# Designing a minibinder against a type 1 glutamine amidotransferase-like protein

The target was a type 1 glutamine amidotransferase-like domain-containing protein from Eubacteriales.

Target sequence: MVKLISHFSSVGSLIKEEIENKKVAFIPTASLREGYTGYVSSARKLFKKLGAIVTEIDISTEAYSTIQSVFEDADVIYFTGGNSFFLIDQLRKTGTDELLKKELAKGKLMIGESAGAIICAPSI

Starting minibinder: NSPQIIEVIPASPDDQEEVFNLLLNFLKVILGLSEKDAKKFRKEFKKVYKSRKSKSYKKKFKKLLKKIEKKMNELIDLIDVN

Folding the sequences together gives this model.
Amino acid sequence: MVKLISHFSSVGSLIKEEIENKKVAFIPTASLREGYTGYVSSARKLFKKLGAIVTEIDISTEAYSTIQSVFEDADVIYFTGGNSFFLIDQLRKTGTDELLKKELAKGKLMIGESAGAIICAPSI
Amino acid sequence: NSPQIIEVIPASPDDQEEVFNLLLNFLKVILGLSEKDAKKFRKEFKKVYKSRKSKSYKKKFKKLLKKIEKKMNELIDLIDVN
């Protein structure tokens, strides 16, 4: 299941039934080099308010075996907005892109936020 | 492998193109959606988006998402999840 959301803090309550009592892998990696990150703290707060069990993990610094264990255990994998090129680069460098393919093929819920994120490509 | 569903939840109508582009980039990076297919879907989106103020818009956009869902599931079926 793939959900694309422009502003999670504004509309995330619409999917409460898919979040409540679920294990959420919360991936802030895209936001880590951004000047404004209020959307990250707002999203984290809303997941907790909706009754999620949140495990926050940065794929750019975490060991692969830990990323794999967290992704396999999670009911939901959530990606914050921010710098999509940094996130994509880190997914490829760490092999996390292959982990995500496998989890998606199993039917895992993946949520991507575009708030404050520019998915539009700067060249390079 | 269960059929996968795509849901797009824009906070406002103005966010819809941004969220659609996020969807295509996700499919390109994670599932290897070809640039040719991505361009085709983006062209179809531009046609549908021109009618965004009409009562038929939601139905047309849902039909486009169903085409993209079908392609996504074809790409997933090529993945061995052993």

All structures and binding outcomes described here were predicted by computation, not measured.

1. The first trial, E7->R, scored below the starting design, which remained the reference, the best design so far. On the binder's strand, E7 had formed backbone hydrogen bonds with target V2 and L4 and a salt bridge with target K3, while lying near the like-charged target E18. With arginine, the binder could not be placed reliably. Complementing K3 probably mattered more than relieving the repulsion from E18.

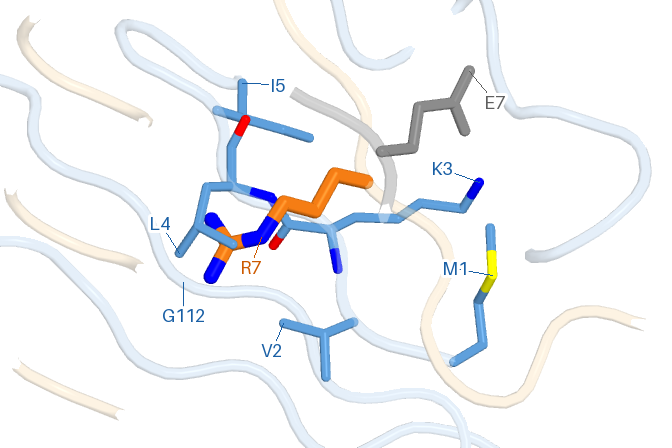
E7->R laid onto the earlier pose, with the old side chain gray, the new one orange, and target residues including V2, K3 and L4 blue. Dashes in these pictures mark polar contacts in a single prediction; a bond that most other predictions lack is treated as absent in the text.

2. Q4->I was computed to be unfavorable. From the loop before the binder's strand, Q4 had hydrogen-bonded to the backbone of target M1 and L104, bridging two distant parts of the target chain. An isoleucine side chain cannot make such bonds, which may explain why the variant had no dependable binding pose.

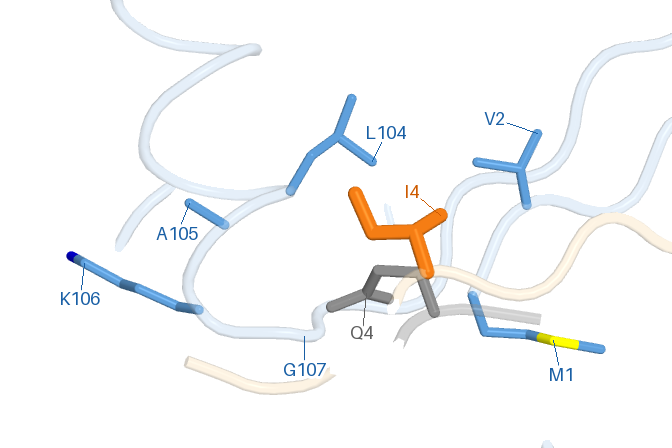
Q4->I beside target M1, V2 and L104 through G107.

3. I79->V scored above the reference and replaced it. In the binder's final loop, valine rested against target K101 and A105 just as isoleucine had, while binder D15 lost its hydrogen bond to target S6. The smaller branched side chain apparently sufficed for this patch, but the contacts did not explain the improvement.

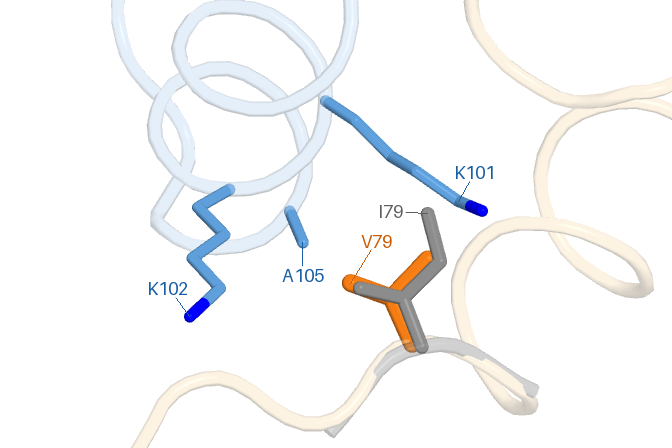
I79->V with target K101, K102 and A105.

4. I30->T scored far below the reference. On the binder's first helix, I30 had lain against target D97, L100 and K101, and with threonine the binder's placement became uncertain. Threonine keeps the branched shape but is smaller and carries a hydroxyl, so the site probably needed nonpolar bulk to cover the leucine and the carbon portion of the lysine.

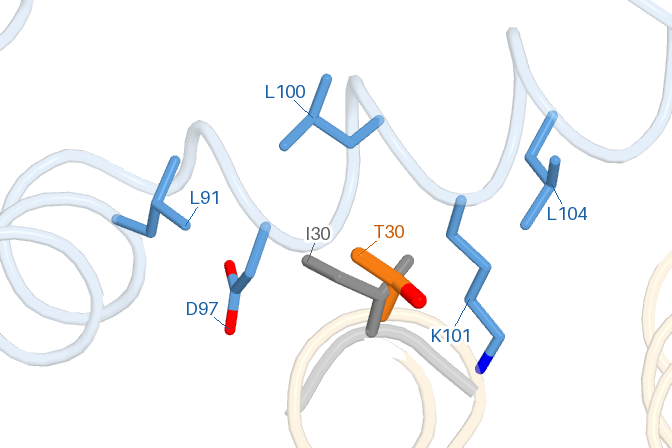
I30->T among target L91, D97, L100, K101 and L104.

5. The combination Q4->E/I5->K/E18->Y/F26->K was computed to be strongly unfavorable, and no convincing complex emerged. In the reference, Q4 had made its bridge, and strand residue I5 had touched target M1 and paired with the backbone of target V2. On the first helix, E18 had engaged target S114 through G116, and F26 had met target L104 and M110. A lysine facing that nonpolar pair was a plausible liability, though the trial could not separate the four mutations.

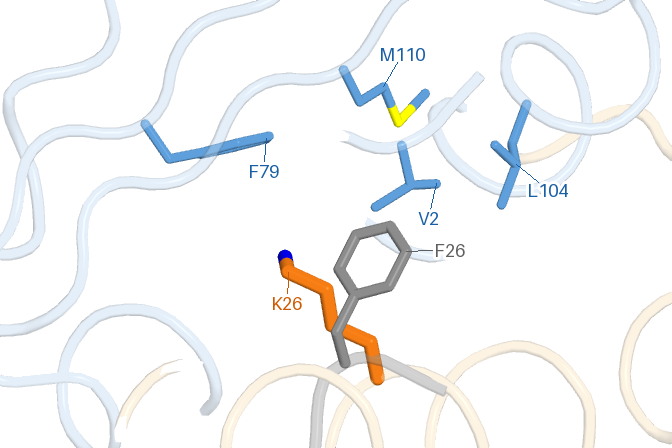
F26->K laid onto the earlier pose, with target V2, F79, L104 and M110.

6. With Q4->A, the design scored below the reference. Alanine only grazed target M1, and the glutamine's hydrogen bonds to the backbone of target M1 and L104 were gone. Both a small and a large nonpolar replacement had now fared worse, which suggested that the missing amide mattered more than size.

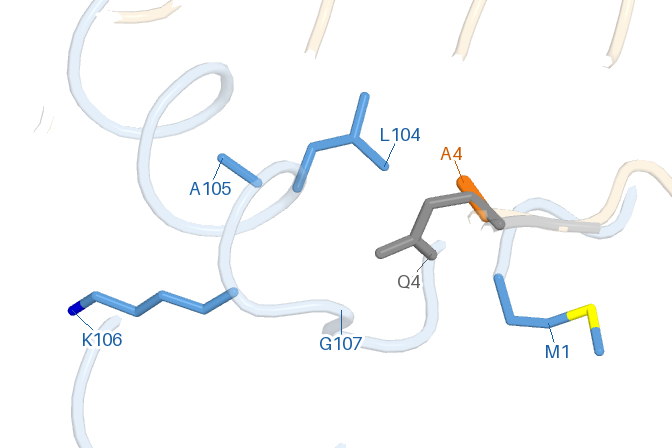
Q4->A near target M1 and L104 through G107.

7. L31->I was computed to be unfavorable. L31, on the binder's first helix, had pressed against target L104, whereas isoleucine made only glancing contact with target K101 and L104. The two side chains have the same atoms, but isoleucine branches closer to the backbone, and that shape seemed to reach the target less well.

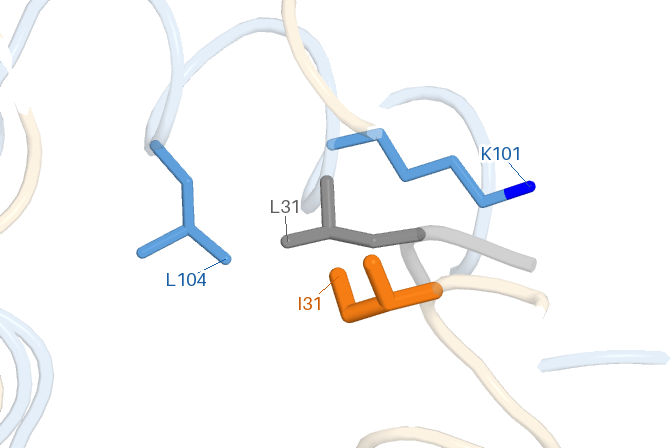
L31->I facing target K101 and L104.

8. The I76->F variant scored below the reference. On the binder's third helix, the ring kept isoleucine's contacts with target L104 and A105 and added target K101. Binder D15 regained its bond to target S6, and binder F26 reached target V2. However, binder L31 traded target L104 for K101, and binder V79 lost target A105. The ring may have disturbed its neighbors more than the added contacts could repay.

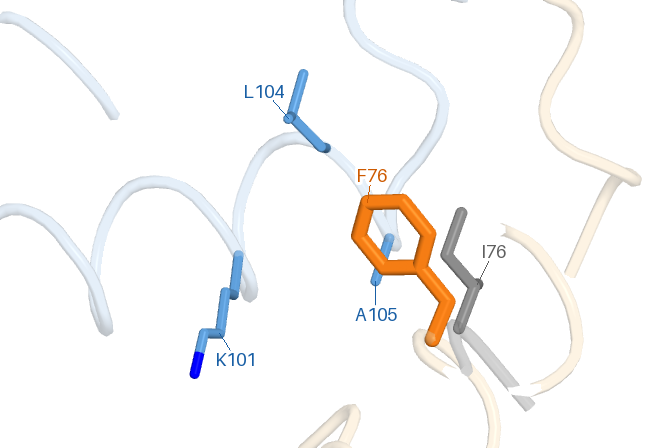
I76->F alongside target K101, L104 and A105.

9. Q4->S/A11->L/F26->V/V29->I scored far below the reference, and the binder had no well-defined position. Previously, the backbone of loop residue A11 had bonded to target S6, and V29 on the first helix had touched target I88. Serine may have been too short for the Q4 bridge, and valine too small to replace F26 against target L104 and M110, but neither mutation was tested alone.

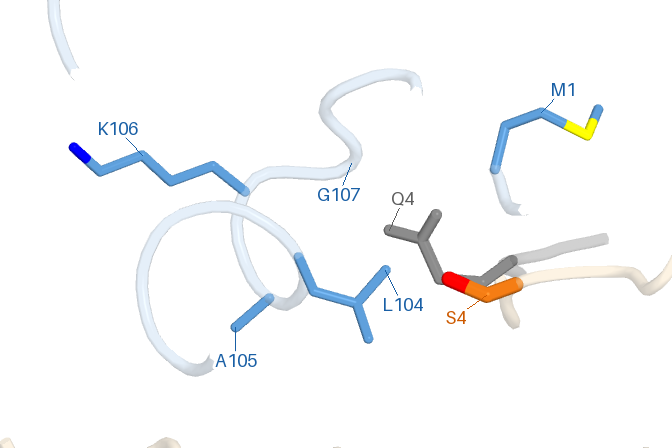
Q4->S with target M1 and L104 through G107.

10. Together, I9->V/E18->N/L23->F/N82->S were computed to be unfavorable. On the strand, V9 still touched target I5 and V11 but lacked the backbone bonds that I9 had made with target L4 and S6. On the first helix, N18 lost the glutamate's contacts, F23 reached target V2 as well as L4, and D15 lost a bond to target H7. Terminal S82 gave up a faint contact with target K102. Weaker strand pairing was one possible cause among several.

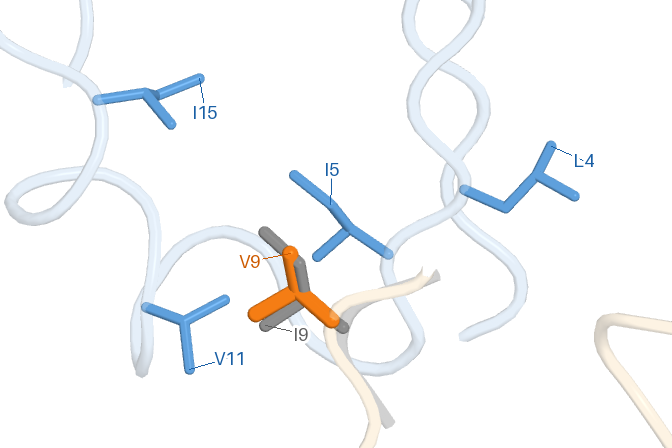
I9->V among target L4, I5, V11 and I15.

11. Q4->F/A11->L/V19->A/N82->H was computed to be highly unfavorable and yielded no trustworthy pose. The set removed the Q4 amide and shortened V19, which had leaned from the first helix onto target L4 and S6. It also put a bulkier residue at A11, beside target S6, and altered the scarcely engaged N82. The first two changes looked costly, although no single mutation could be blamed.

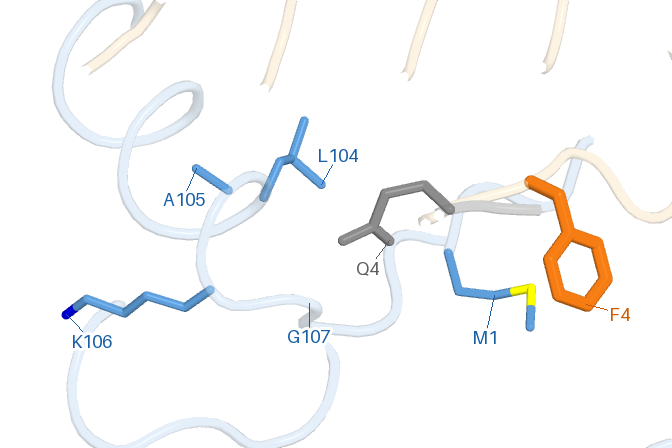
Q4->F next to target M1 and L104 through G107.

12. On its own, L23->I scored below the reference. Both side chains contacted target L4 from the binder's first helix, so the contacts offered no explanation. Isoleucine's weaker preference for helices, or a subtly poorer fit, could have contributed.

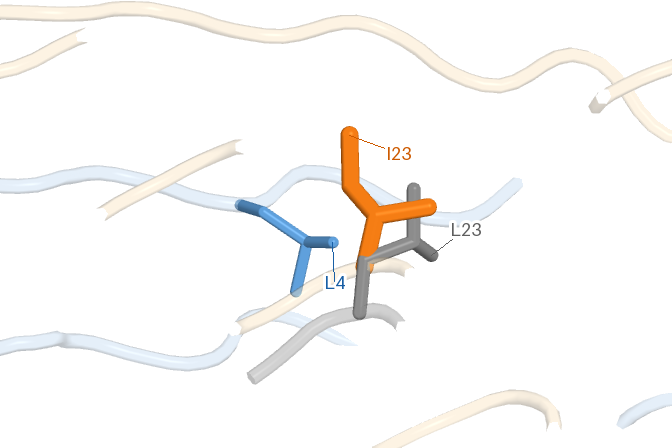
L23->I opposite target L4.

13. E18->K scored about level with the reference and was not kept. Binder E18 had touched target S114 and A115 and bonded to the backbone of target A115 and G116. Lysine instead lay against target I118, and binder D15 lost its bond to target H7. That even a charge reversal was tolerated suggested these contacts were dispensable or replaceable, and made their loss a less likely explanation for trial 10.

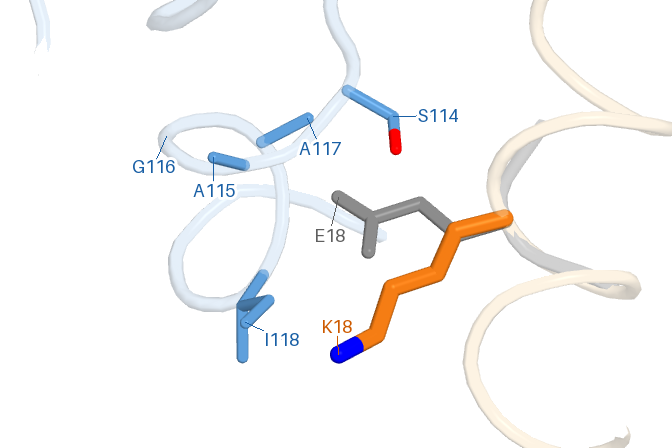
E18->K beside target S114 through I118.

14. I5->Q was computed to be strongly favorable and joined V79 in the new reference. Like isoleucine, glutamine touched target M1 and paired with the backbone of target V2. Elsewhere, binder D15 recovered its bond to target S6, binder L22 reached target E113, and binder F26 reached target V2, while binder I30 lost target D97. A polar side chain may have suited this end of the strand, or the binder may have settled better overall. The unchanged local contacts did not account for so large a gain.

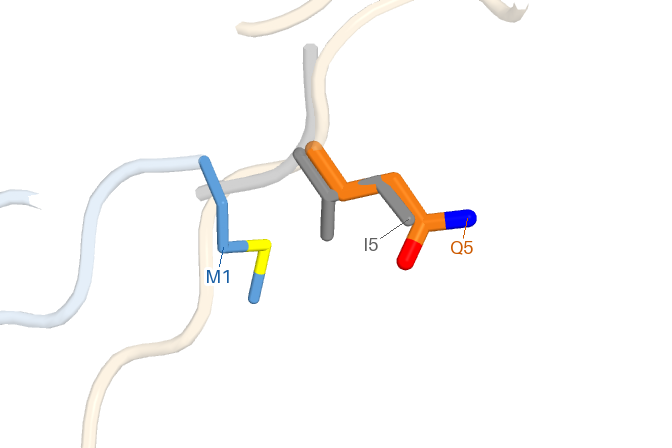
I5->Q with target M1.

15. Q4->H/E7->V/D15->H/I30->E scored far below the reference. The binder adopted a different pose, with H4 making backbone bonds to target M1 and M110. V7 paired with target K3 and I5 instead of V2 and L4, and touched target L4 and I118. The salt bridge was gone, H15 no longer held target S6, and E30 had left target L100 and K101. The strand seemed to have slipped out of register, a reminder that backbone bonds can form in several alignments and side chains help choose among them.

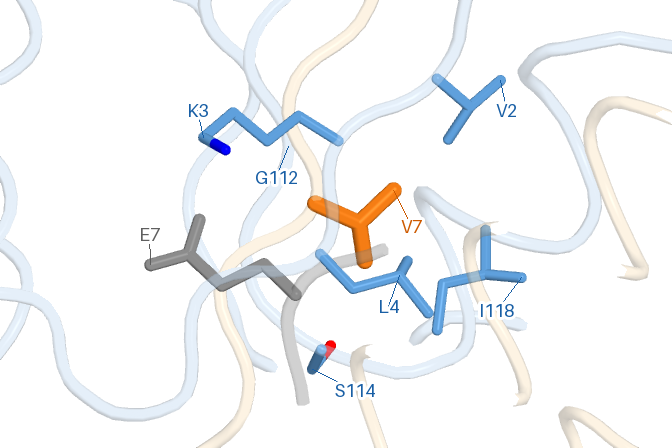
E7->V with the old binder laid onto the new pose, near target V2, K3, L4 and I118.

16. V8->P was computed to be very unfavorable. Binder V8 had only brushed target L4, yet with proline no reliable complex was predicted. The position lay between binder E7 and I9, both paired with the target backbone. Proline lacks an amide hydrogen and restricts backbone angles, so it probably distorted the strand that carried those bonds.

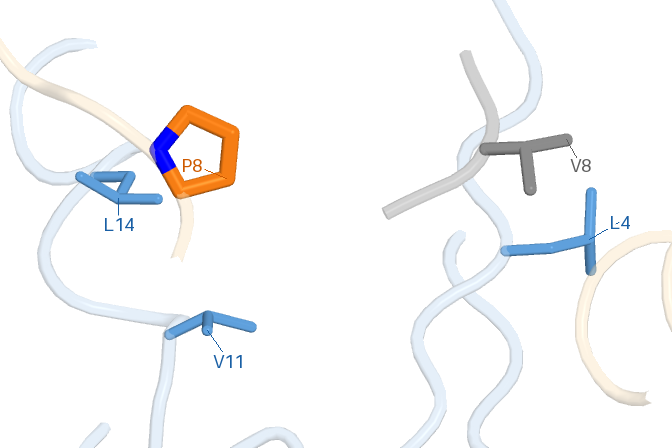
V8->P laid onto the earlier pose, with target L4, V11 and L14.

17. P10->A/D15->E/E18->S/N25->A scored above the reference, and all four mutations were carried forward. In the loop, A10 skimmed target S6 as proline had. On the first helix, the longer E15 hydrogen-bonded to target H7 as well as S6, while S18 gave up a bond to target S114 and kept only slight contacts. A25, a good helix former, settled against target I88, whereas N25 had scarcely reached target A121. Binder F26 exchanged target V2 and L104 for L4, F79 and L87, and binder A11 lost its backbone bond to target S6. Longer polar reach and a better-seated helix were both plausible contributors, but credit belonged to the set.

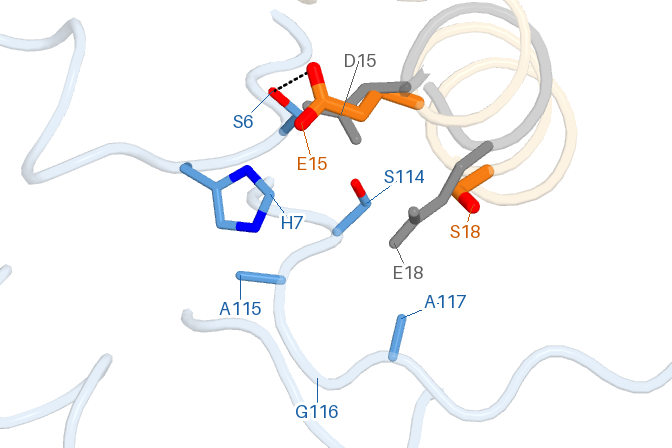
D15->E/E18->S with target S6, H7 and S114 through A117.

18. E7->L scored far below the reference. Leucine preserved the backbone bonds to target V2 and L4 and touched target K3, but could not form the salt bridge. Binder L22 lost target L4, G112 and E113, while binder Q4 gained target G107 and binder I76 gained target L104. Every replacement of E7, alone or in combination, had fared worse, which pointed to its negative charge as an aid to seating the binder.

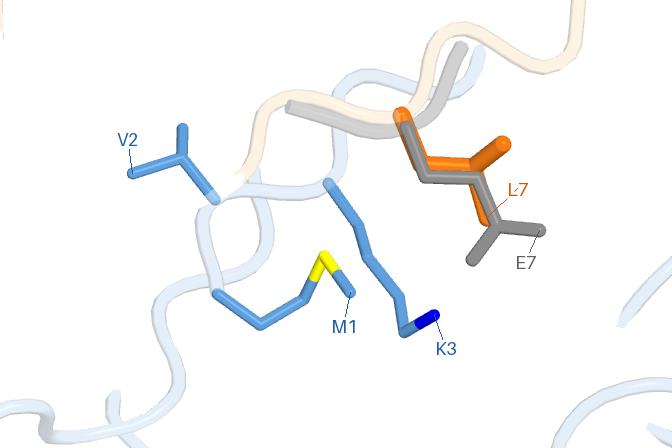
E7->L beside target M1, V2 and K3.

The best design overall came from trial 17. It carried I5->Q/P10->A/D15->E/E18->S/N25->A/I79->V, scored far above the start, and had a confidently predicted interface.

Final minibinder: NSPQQIEVIAASPDEQESVFNLLLAFLKVILGLSEKDAKKFRKEFKKVYKSRKSKSYKKKFKKLLKKIEKKMNELIDLVDVN

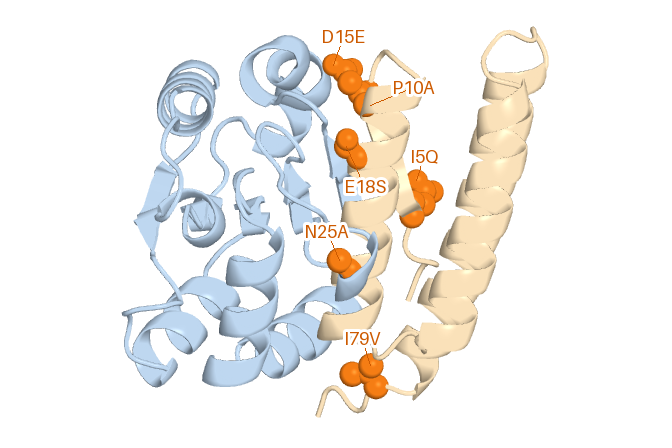
The whole final complex, with the target pale blue, the binder pale orange, and side chains that differ from the start as orange spheres.

The predictions favored a binder that paired a strand with the target's first strand and laid a helix across the neighboring nonpolar surface. Binder positions 5, 7 and 9 supplied the backbone pairing. Glutamine was strongly preferred to isoleucine at 5, glutamate at 7 complemented target K3, and nonpolar I9 met target I5 and V11. Just before the strand, Q4 provided an amide that reached the backbone of target M1 and L104.

On the binder's first helix, the favored design kept nonpolar V19, L22, L23, V29, I30 and L31 around an aromatic F26, although only 23, 30 and 31 were tested singly. Glutamate at 15 and alanine at 25 were favored as part of a group, and position 18 appeared tolerant. Near target A105, the predictions preferred modest aliphatic side chains, isoleucine at binder position 76 and valine at 79. They argued against proline within the strand, removing the amide at 4 or the acid at 7, polar residues at 30, isoleucine in place of leucine at 23 or 31, and a bulky ring at 76.